Mutations in a minibinder against a Vibrio oxidative stress defense protein

The target is an oxidative stress defense protein from Vibrio.

Target sequence: MNVKKSCLALLISMSAVSTAFADNSNYDFPHFITSGEGVVHAVPDQAEITMTAKYIAKTPEQAKIKVDLAVNKFMNDVKDIDETISIESANIRINPIYSYPDKGERVLESYESVRNVLLKTDDLEKLNGIISVGVNSGMNGLSSMVLKVADEDKYRDEARQLAFKSALNKAKTISDNFGFSRYKAYRVEYQSNSPQYQPMNLKANFAMSSEAKSNSYSNSTITFRDTVEVVYQADGTSYLDKKYF

Starting binder sequence: DDLESSEELHDAAMEILKEVLKNAPPGAGIDELQEKFEEAFKEKFPDYDDSQIDLLFYFLMFLLQAKQ

Structure prediction before any mutation:
């Protein structure tokens, strides 16, 4: 058994973040309301990477040429790594650069050309070669890197089942502790959630410096979270077995 | 012309990064690690500019996180 998977399962049972709100419906019968939460952490198996070529030159045409050479070489050389890597370039952006040699009066100094390249791969082992090809092709920026999972439905279904089980377990606990003899689901409110894919941000994430020293970094997992709210109709009223005074 | 293949650059840079991480003082932030990586990388490969080295550093740090 993988120790990381065991730790992941434990974290799943302890996490509960919900935006669900109890409806203030008027129920004219004994009842209680629970919310169930399910969390699944999936190991990524896909990546989307945005790399950048940015160059400065005295004319827009010169700046464009430098960027286009880098991007074209990168796109061609990445295909040599793996023909199946999806790679697309964005339109070029060219911006003027000014200087202020006379303290308050700007002068057009040069032009900056920028072009982004988006890569998509389903083989994370290929990432090793992509950076080397990028640097050697003249790419010089990394705008984002997003890790994903291919089979979102699998993890969404698992989180949903955990949320339903959580609600059922809470209902039993409430019933046992408050002495209800019977209960049944009267109303179920459920909205399915999609995962929130976040670009990796080393500056924000690196506040946990102990991971950097371990040389055994844990991957960011993709969190699938689901919630359900259930109104249970309850029967029986006495839950006190002892006197409190 | 300092490295002739993608695998040679990647392997050399990753070795440098791992050594920087291994020797980092407790509580070192990302900016300090980046500076040490740049220093070590330039010592071995002086022909790369700062933008290329920074790209390499951040991408390799992400790779370490992704390859668990």
């Amino acid at each position: 058994m993988n120790v990381k998977k065991s730790c992941l399962a434990l974290l799943i049972s302890m996490s509960a973040v919900s935006t669900a709100f109890a409806d203030n419906s008027n129920y004219d019968f004994p009842h209680f309301i629970t919310s169930g939460e399910g969390v699944v952490h999936a190991v990524p198996d896909q990546a989307e990477i945005t790399m950048t070529a940015k160059y400065i030159a005295k004319t827009p045409e010169q700046a464009k040429i430098k960027v286009d050479l880098a991007v074209n070489k990168f796109m061609n050389d990445v295909k040599d790594i793996d023909e199946t890597i999806s790679i697309e370039s964005a339109n070029i952006r060219i911006n003027p650069i000014y200087s202020y040699p006379d303290k308050g009066e700007r002068v057009l100094e040069s032009y900056e050309s920028v072009r982004n390249v988006l890569l998509k791969t389903d083989d994370l082992e290929k990432l090793n070669g992509i950076i080397s090809v990028g640097v050697n092709s003249g790419m010089n920026g990394l705008s984002s890197m997003v890790l994903k999972v291919a089979d979102e439905d699998k993890y969404r279904d698992e989180a949903r089942q955990l949320a339903f089980k959580s609600a059922l377990n809470k209902a039993k606990t409430i019933s046992d502790n408050f002495g209800f003899s019977r209960y049944k689901a009267y109303r179920v409110e459920y909205q399915s959630n999609s995962p929130q894919y976040q670009p990796m941000n080393l500056k924000a994430n690196f506040a946990m410096s102990s991971e950097a020293k371990s040389n055994s970094y844990s991957n960011s997992t993709i969190t699938f979270r689901d919630t359900v709210e259930v109104v249970y109709q309850a029967d029986g009223t006495s839950y006190l077995d002892k006197k409190y005074f | 012309d300092d490295l002739e293949s993608s695998e040679e650059l990647h392997d050399a840079a990753m070795e440098i990064l791992k050594e920087v991480l291994k020797n980092a003082p407790p509580g070192a932030g990302i900016d300090e690690l980046q500076e040490k990586f740049e220093e070590a990388f330039k010592e071995k490969f002086p022909d790369y500019d700062d933008s290329q080295i920074d790209l390499l550093f951040y991408f390799l740090m992400f790779l370490l996180q992704a390859k668990q």

All structures and binding changes described here are computational predictions, not laboratory measurements.

The first mutant changes the binder's aspartate 2 to serine and is predicted to be neutral. Neither side chain makes a stable contact with the target from this spot at the start of helix 1, which may explain the indifference. The starting design remains the incumbent, the best design so far.

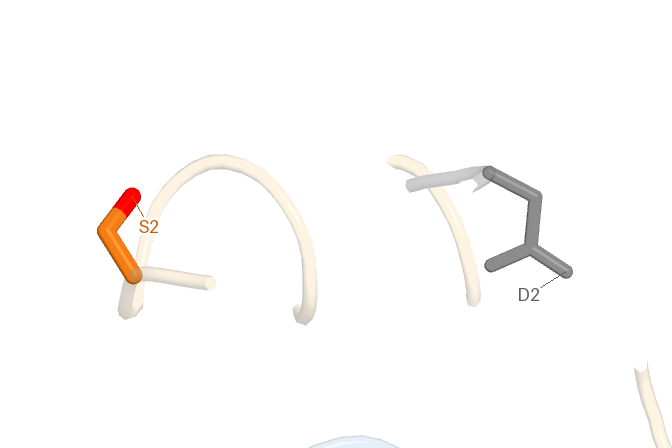
Aspartate 2 to serine, with the old binder overlaid on the new pose, the old side chain gray and the new one orange; target residues, blue in close-ups, are too distant to appear. In every panel, a dashed line is a polar contact in that particular model; the description keeps to bonds found in a majority of the models.

Changing leucine 56 to tryptophan, in helix 3, brings no predicted gain or loss. The indole keeps the leucine's contacts with target Ile131 and Val135 and adds Ser132. However, the binder shifts, and its Ser6 and Tyr48 each lose a hydrogen bond to the target. The added packing may simply offset those losses, and the mutation is not kept.

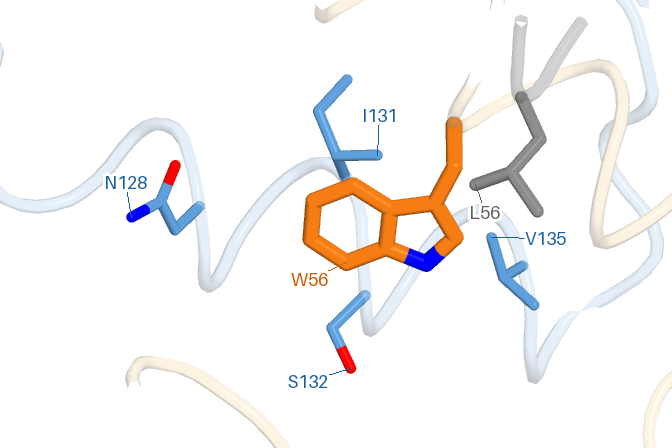
Leucine 56 to tryptophan, with target Asn128, Ile131, Ser132 and Val135.

A mutant combining histidine 10 to aspartate with tyrosine 58 to glutamine scores about level with the incumbent. In helix 1, Asp10 gives up the histidine's packing on target Asn128 but forms hydrogen bonds with Gly129 and Ser132. In helix 3, Gln58 only grazes target Leu202, on which the tyrosine rests. New polar contacts may balance weaker hydrophobic packing, and the incumbent is unchanged.

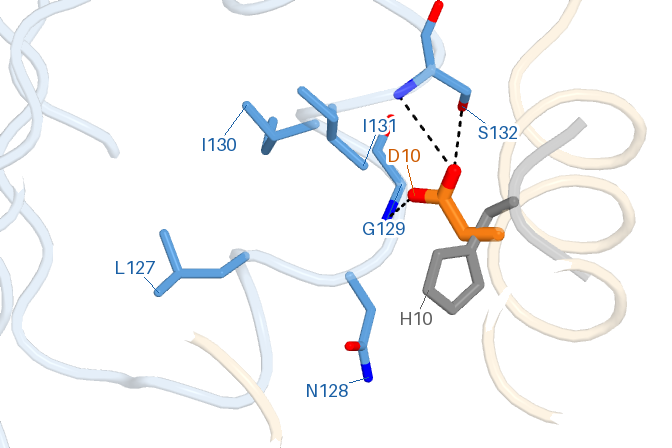
Histidine 10 to aspartate, with target residues Leu127 through Ser132.

Histidine 10 to phenylalanine, together with phenylalanine 59 to tryptophan, is predicted to be beneficial. Phe10 keeps the histidine's packing on target Asn128 and its backbone hydrogen bond to Ser132. In helix 3, Trp59 retains the hydrophobic patch of target Ile49, Leu127, Ile130, Ile131 and Leu142, while also reaching Met51 and hydrogen bonding to the Leu127 backbone. An indole offers more surface than a phenyl ring, plus a hydrogen bond donor, but the two mutations are not tested separately and neither can take sole credit. Both are carried forward in the new incumbent.

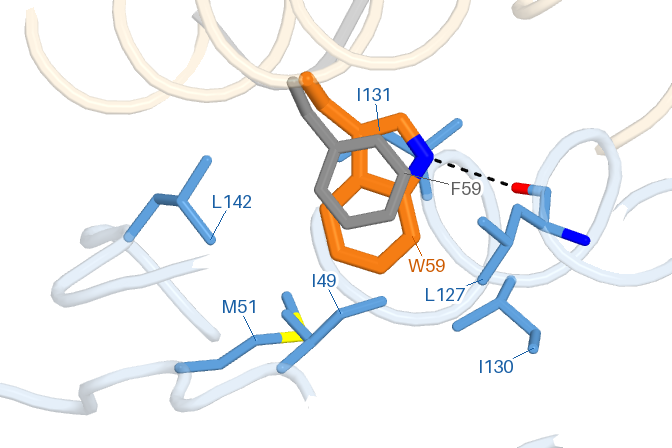
Phenylalanine 59 to tryptophan, with target Ile49, Met51, Leu127, Ile130, Ile131 and Leu142.

Pairing leucine 9 to histidine with lysine 22 to aspartate, both in helix 1, gives a predicted loss. Leu9 packs against target Val135, whereas His9 merely brushes Asn136, and the pose shifts. Position 22 has no lasting target contact in either form. A polar ring is probably a poor partner for the valine, although the charge reversal could also contribute. Neither mutation is retained.

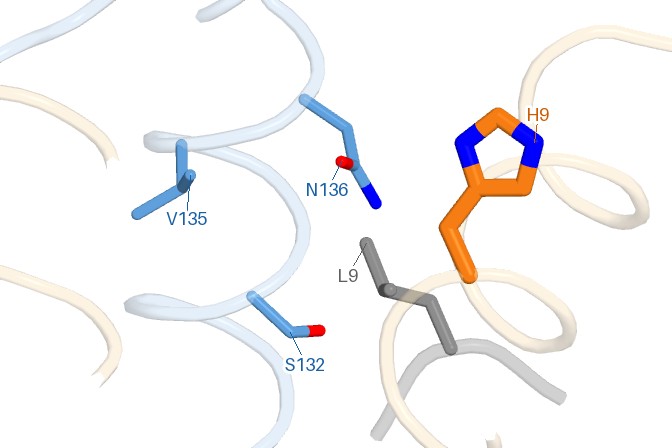
Leucine 9 to histidine, with target Ser132, Val135 and Asn136.

The mutant carrying alanine 28 to leucine and leucine 55 to arginine scores far below the incumbent, and cannot be placed on the target with confidence. Ala28, in a loop, lies at the fringe of target Phe206. Leu55, in helix 3, sits among target Met51, Ile131, Val135, Met139, Asn140 and Leu142. Forcing a long, charged side chain into that largely nonpolar site is the likelier cause, though it is not isolated. The mutant is discarded.

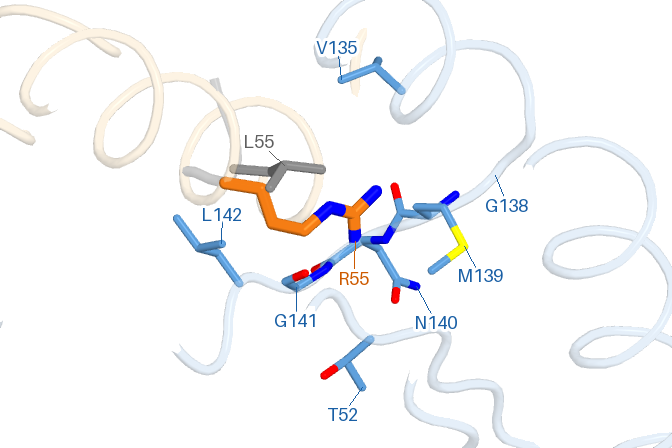
Leucine 55 to arginine, overlaid on the earlier pose, with target Thr52, Val135 and Gly138 through Leu142.

Asparagine 23 to valine, in helix 1, is predicted to be deleterious and is not adopted. Neither residue engages the target, so direct contacts do not explain the result. Elsewhere, binder Asp2 loses a salt bridge to target Lys73 and binder Leu55 loses contact with target Leu142, which suggests an indirect effect.

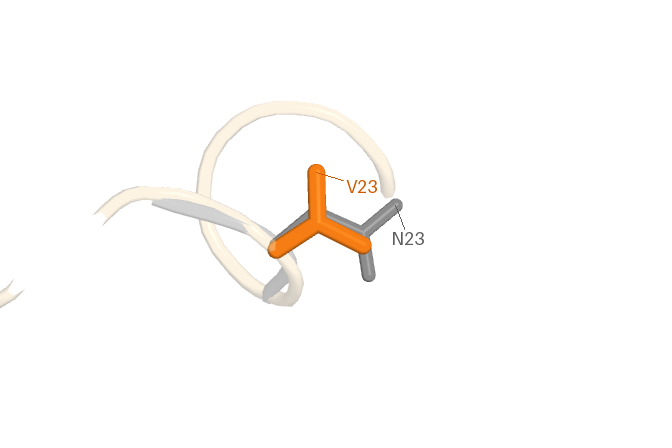
Asparagine 23 to valine, with the old binder overlaid on the new pose and no target residue near enough to draw.

With phenylalanine 62 to tyrosine, in helix 3, the mutant scores above the incumbent and replaces it. Both rings pack on target Met145, Met200 and Leu202, and no hydrogen bond is seen for the added hydroxyl. The pose shifts, however, bringing binder Tyr58 against target Phe206 and breaking the Asp2 salt bridge. The predicted gain may come from this reseating, since the ring's own contacts do not account for it.

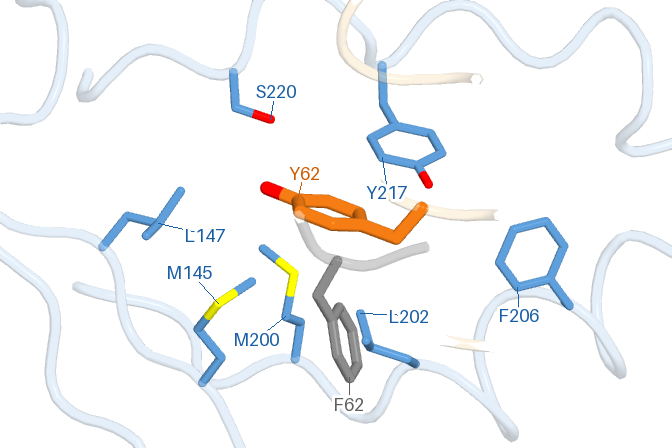
Phenylalanine 62 to tyrosine, with target residues including Met145, Leu147, Met200, Leu202 and Phe206.

Isoleucine 30 to tryptophan, combined with tryptophan 59 to valine, produces a large predicted loss and leaves the binder's position uncertain. In the incumbent, Ile30 of helix 2 rests on target Phe206. Trp59 now spans target Leu127, Ile131, Met145 and Leu202 and hydrogen bonds to Asn128. Valine can neither fill that space nor make that side-chain bond, and an indole at position 30 may be too bulky. Either could be responsible, and both are dropped.

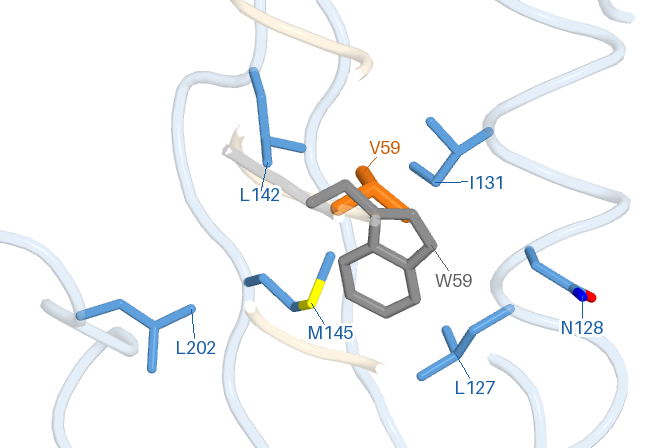
Tryptophan 59 to valine, with target Leu127, Asn128, Ile131, Leu142, Met145 and Leu202.

Leucine 9 to isoleucine with isoleucine 30 to phenylalanine is predicted to be strongly deleterious. Ile9 loses the leucine's contact with target Val135 and only skims Asn136. Phe30 keeps target Phe206 and adds Lys203, but binder Tyr58 no longer packs on Phe206. Branching near the backbone may limit reach at position 9, while the new ring may crowd Tyr58. Their shares cannot be separated, and the incumbent stands.

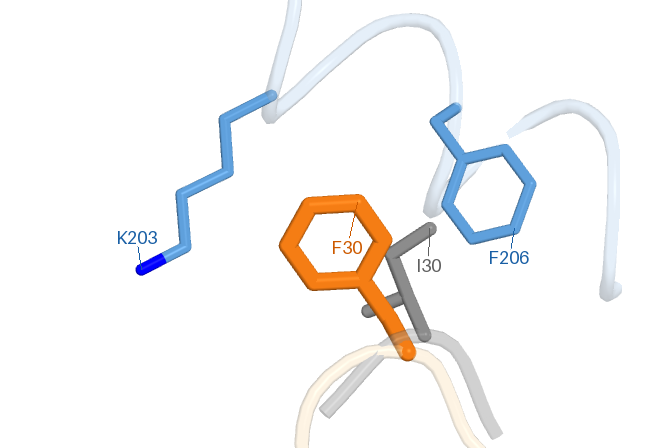
Isoleucine 30 to phenylalanine, with target Lys203 and Phe206.

Glutamine 52 to asparagine, in helix 3, scores far below the incumbent, with no reliable pose emerging. Gln52 hydrogen bonds to the backbone of target Val135 and packs on Val135 and Asn140. Asparagine has the same amide on a chain one methylene shorter, so it presumably cannot reach that backbone from the same position. Glutamine is retained.

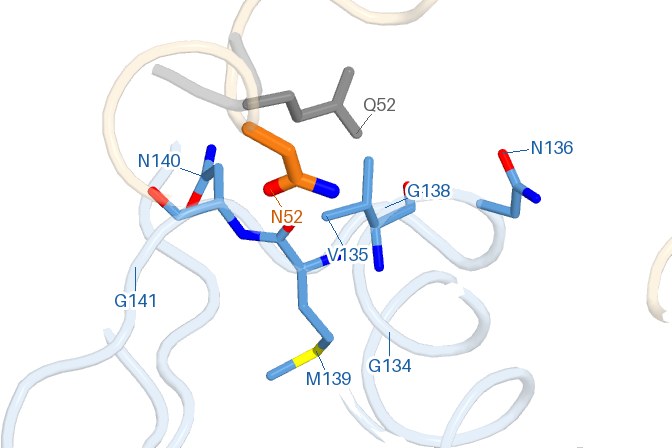
Glutamine 52 to asparagine, overlaid on the earlier pose, with target Gly134 through Asn136 and Gly138 through Gly141.

For serine 6 to threonine together with lysine 67 to glycine, the prediction is a loss. In helix 1, Thr6 keeps the serine's packing on target Ser132 and Val133 and adds Gly129, but lacks its hydrogen bond to Asn136. Position 67 holds no stable target contact before or after, although glycine could loosen the end of helix 3. The cause is unresolved, and neither mutation is kept.

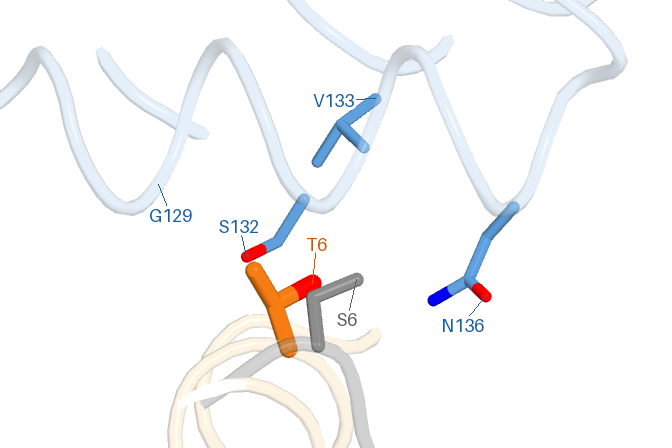
Serine 6 to threonine, with target Gly129, Ser132, Val133 and Asn136.

On its own, isoleucine 30 to methionine is predicted to be deleterious. Both residues pack on target Phe206, so the contacts offer little explanation. The compact isoleucine may fit better than a flexible methionine or the aromatic rings tried here, and it stays in the incumbent.

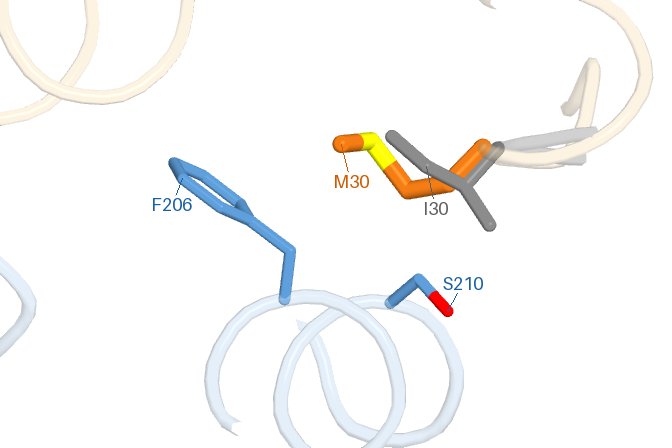
Isoleucine 30 to methionine, with target Phe206 and Ser210.

A mutant with phenylalanine 10 to glutamine and serine 51 to tyrosine scores below the incumbent. Gln10 still packs on target Asn128 and adds a hydrogen bond to it, while Tyr51 in helix 3 lies against target Asn140, as the serine does. The contacts reveal no clear defect, though lost aromatic surface at position 10 or excess bulk at position 51 is plausible. The pair is set aside.

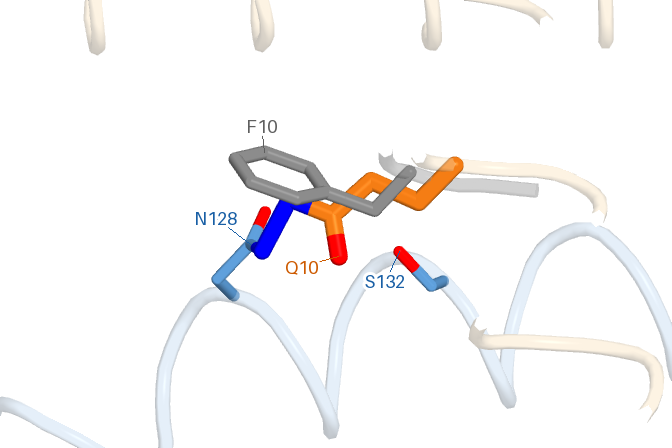
Phenylalanine 10 to glutamine, with target Asn128 and Ser132.

Leucine 9 to methionine yields a predicted gain. Met9 keeps the contact with target Val135 and extends to Ser132, which binder Phe10 now touches as well. The Asp2 salt bridge returns, while binder Gln52 and Leu56 lose their packing on Val135 and binder Tyr62 loses target Met200. An unbranched, nonpolar chain appears to follow this target helix well, consistent with histidine and isoleucine both losing hold of Val135. This mutant becomes the incumbent.

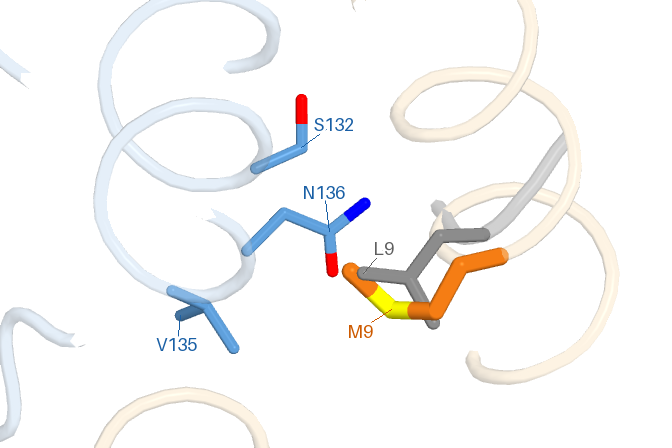
Leucine 9 to methionine, with target Ser132, Val135 and Asn136.

Aspartate 49 to glutamate, in the loop before helix 3, is predicted to be neutral and is not carried forward. Asp49 grazes target Tyr55 and Asn140, and Glu49 grazes only Tyr55, so a longer acid seems to matter little at this edge. Binder Ser6 loses its hydrogen bond to target Asn136 with no evident penalty.

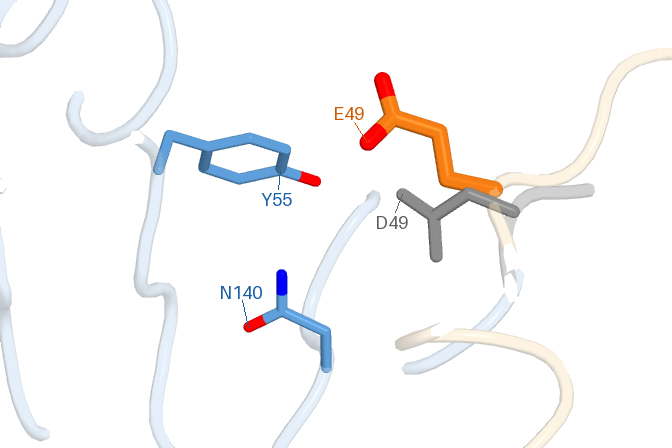
Aspartate 49 to glutamate, with target Tyr55 and Asn140.

The best design overall carries leucine 9 to methionine, histidine 10 to phenylalanine, phenylalanine 59 to tryptophan and phenylalanine 62 to tyrosine. It scores far above the starting design, and its interface is predicted with confidence.

Final binder sequence: DDLESSEEMFDAAMEILKEVLKNAPPGAGIDELQEKFEEAFKEKFPDYDDSQIDLLFYWLMYLLQAKQ

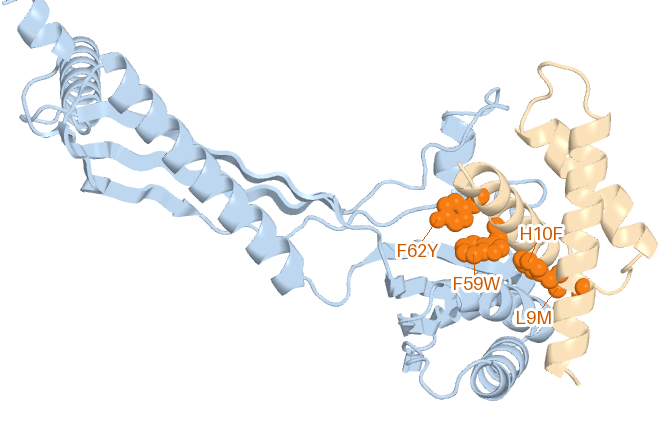
The final complex, with the target pale blue, the binder pale orange and the side chains that differ from the start as orange spheres.

The predictions favor a binder whose helix 3 lays nonpolar and aromatic side chains across the target's hydrophobic surface. Leu55 covers target Val135 and Asn140 through Leu142. Trp59 spans target Leu127, Ile131, Leu142, Met145 and Leu202 while hydrogen bonding to Asn128, and Tyr62 outperforms phenylalanine beside target Met145 and Leu202. Binder position 52 appears to need the full length of glutamine to reach the backbone of target Val135.

On the flanks, the predictions favor a flexible, nonpolar methionine at binder position 9 against target Ser132 and Val135, and isoleucine at position 30 against target Phe206. Phenylalanine at position 10 and serine at positions 6 and 51 are reasonable to keep, although the evidence comes only from paired mutations. Changes at binder positions 2, 49 and 56 bring no predicted benefit, and the salt bridge to target Lys73 comes and goes without tracking the outcome.

The predictions argue against shortening binder Gln52, lengthening Ile30 to methionine, or placing valine at position 23, even though that position lies off the interface. Less certainly, because each is tested alongside another mutation, they also disfavor a charge at position 55, a small side chain at 59, an aromatic ring at 30, and histidine or isoleucine at 9.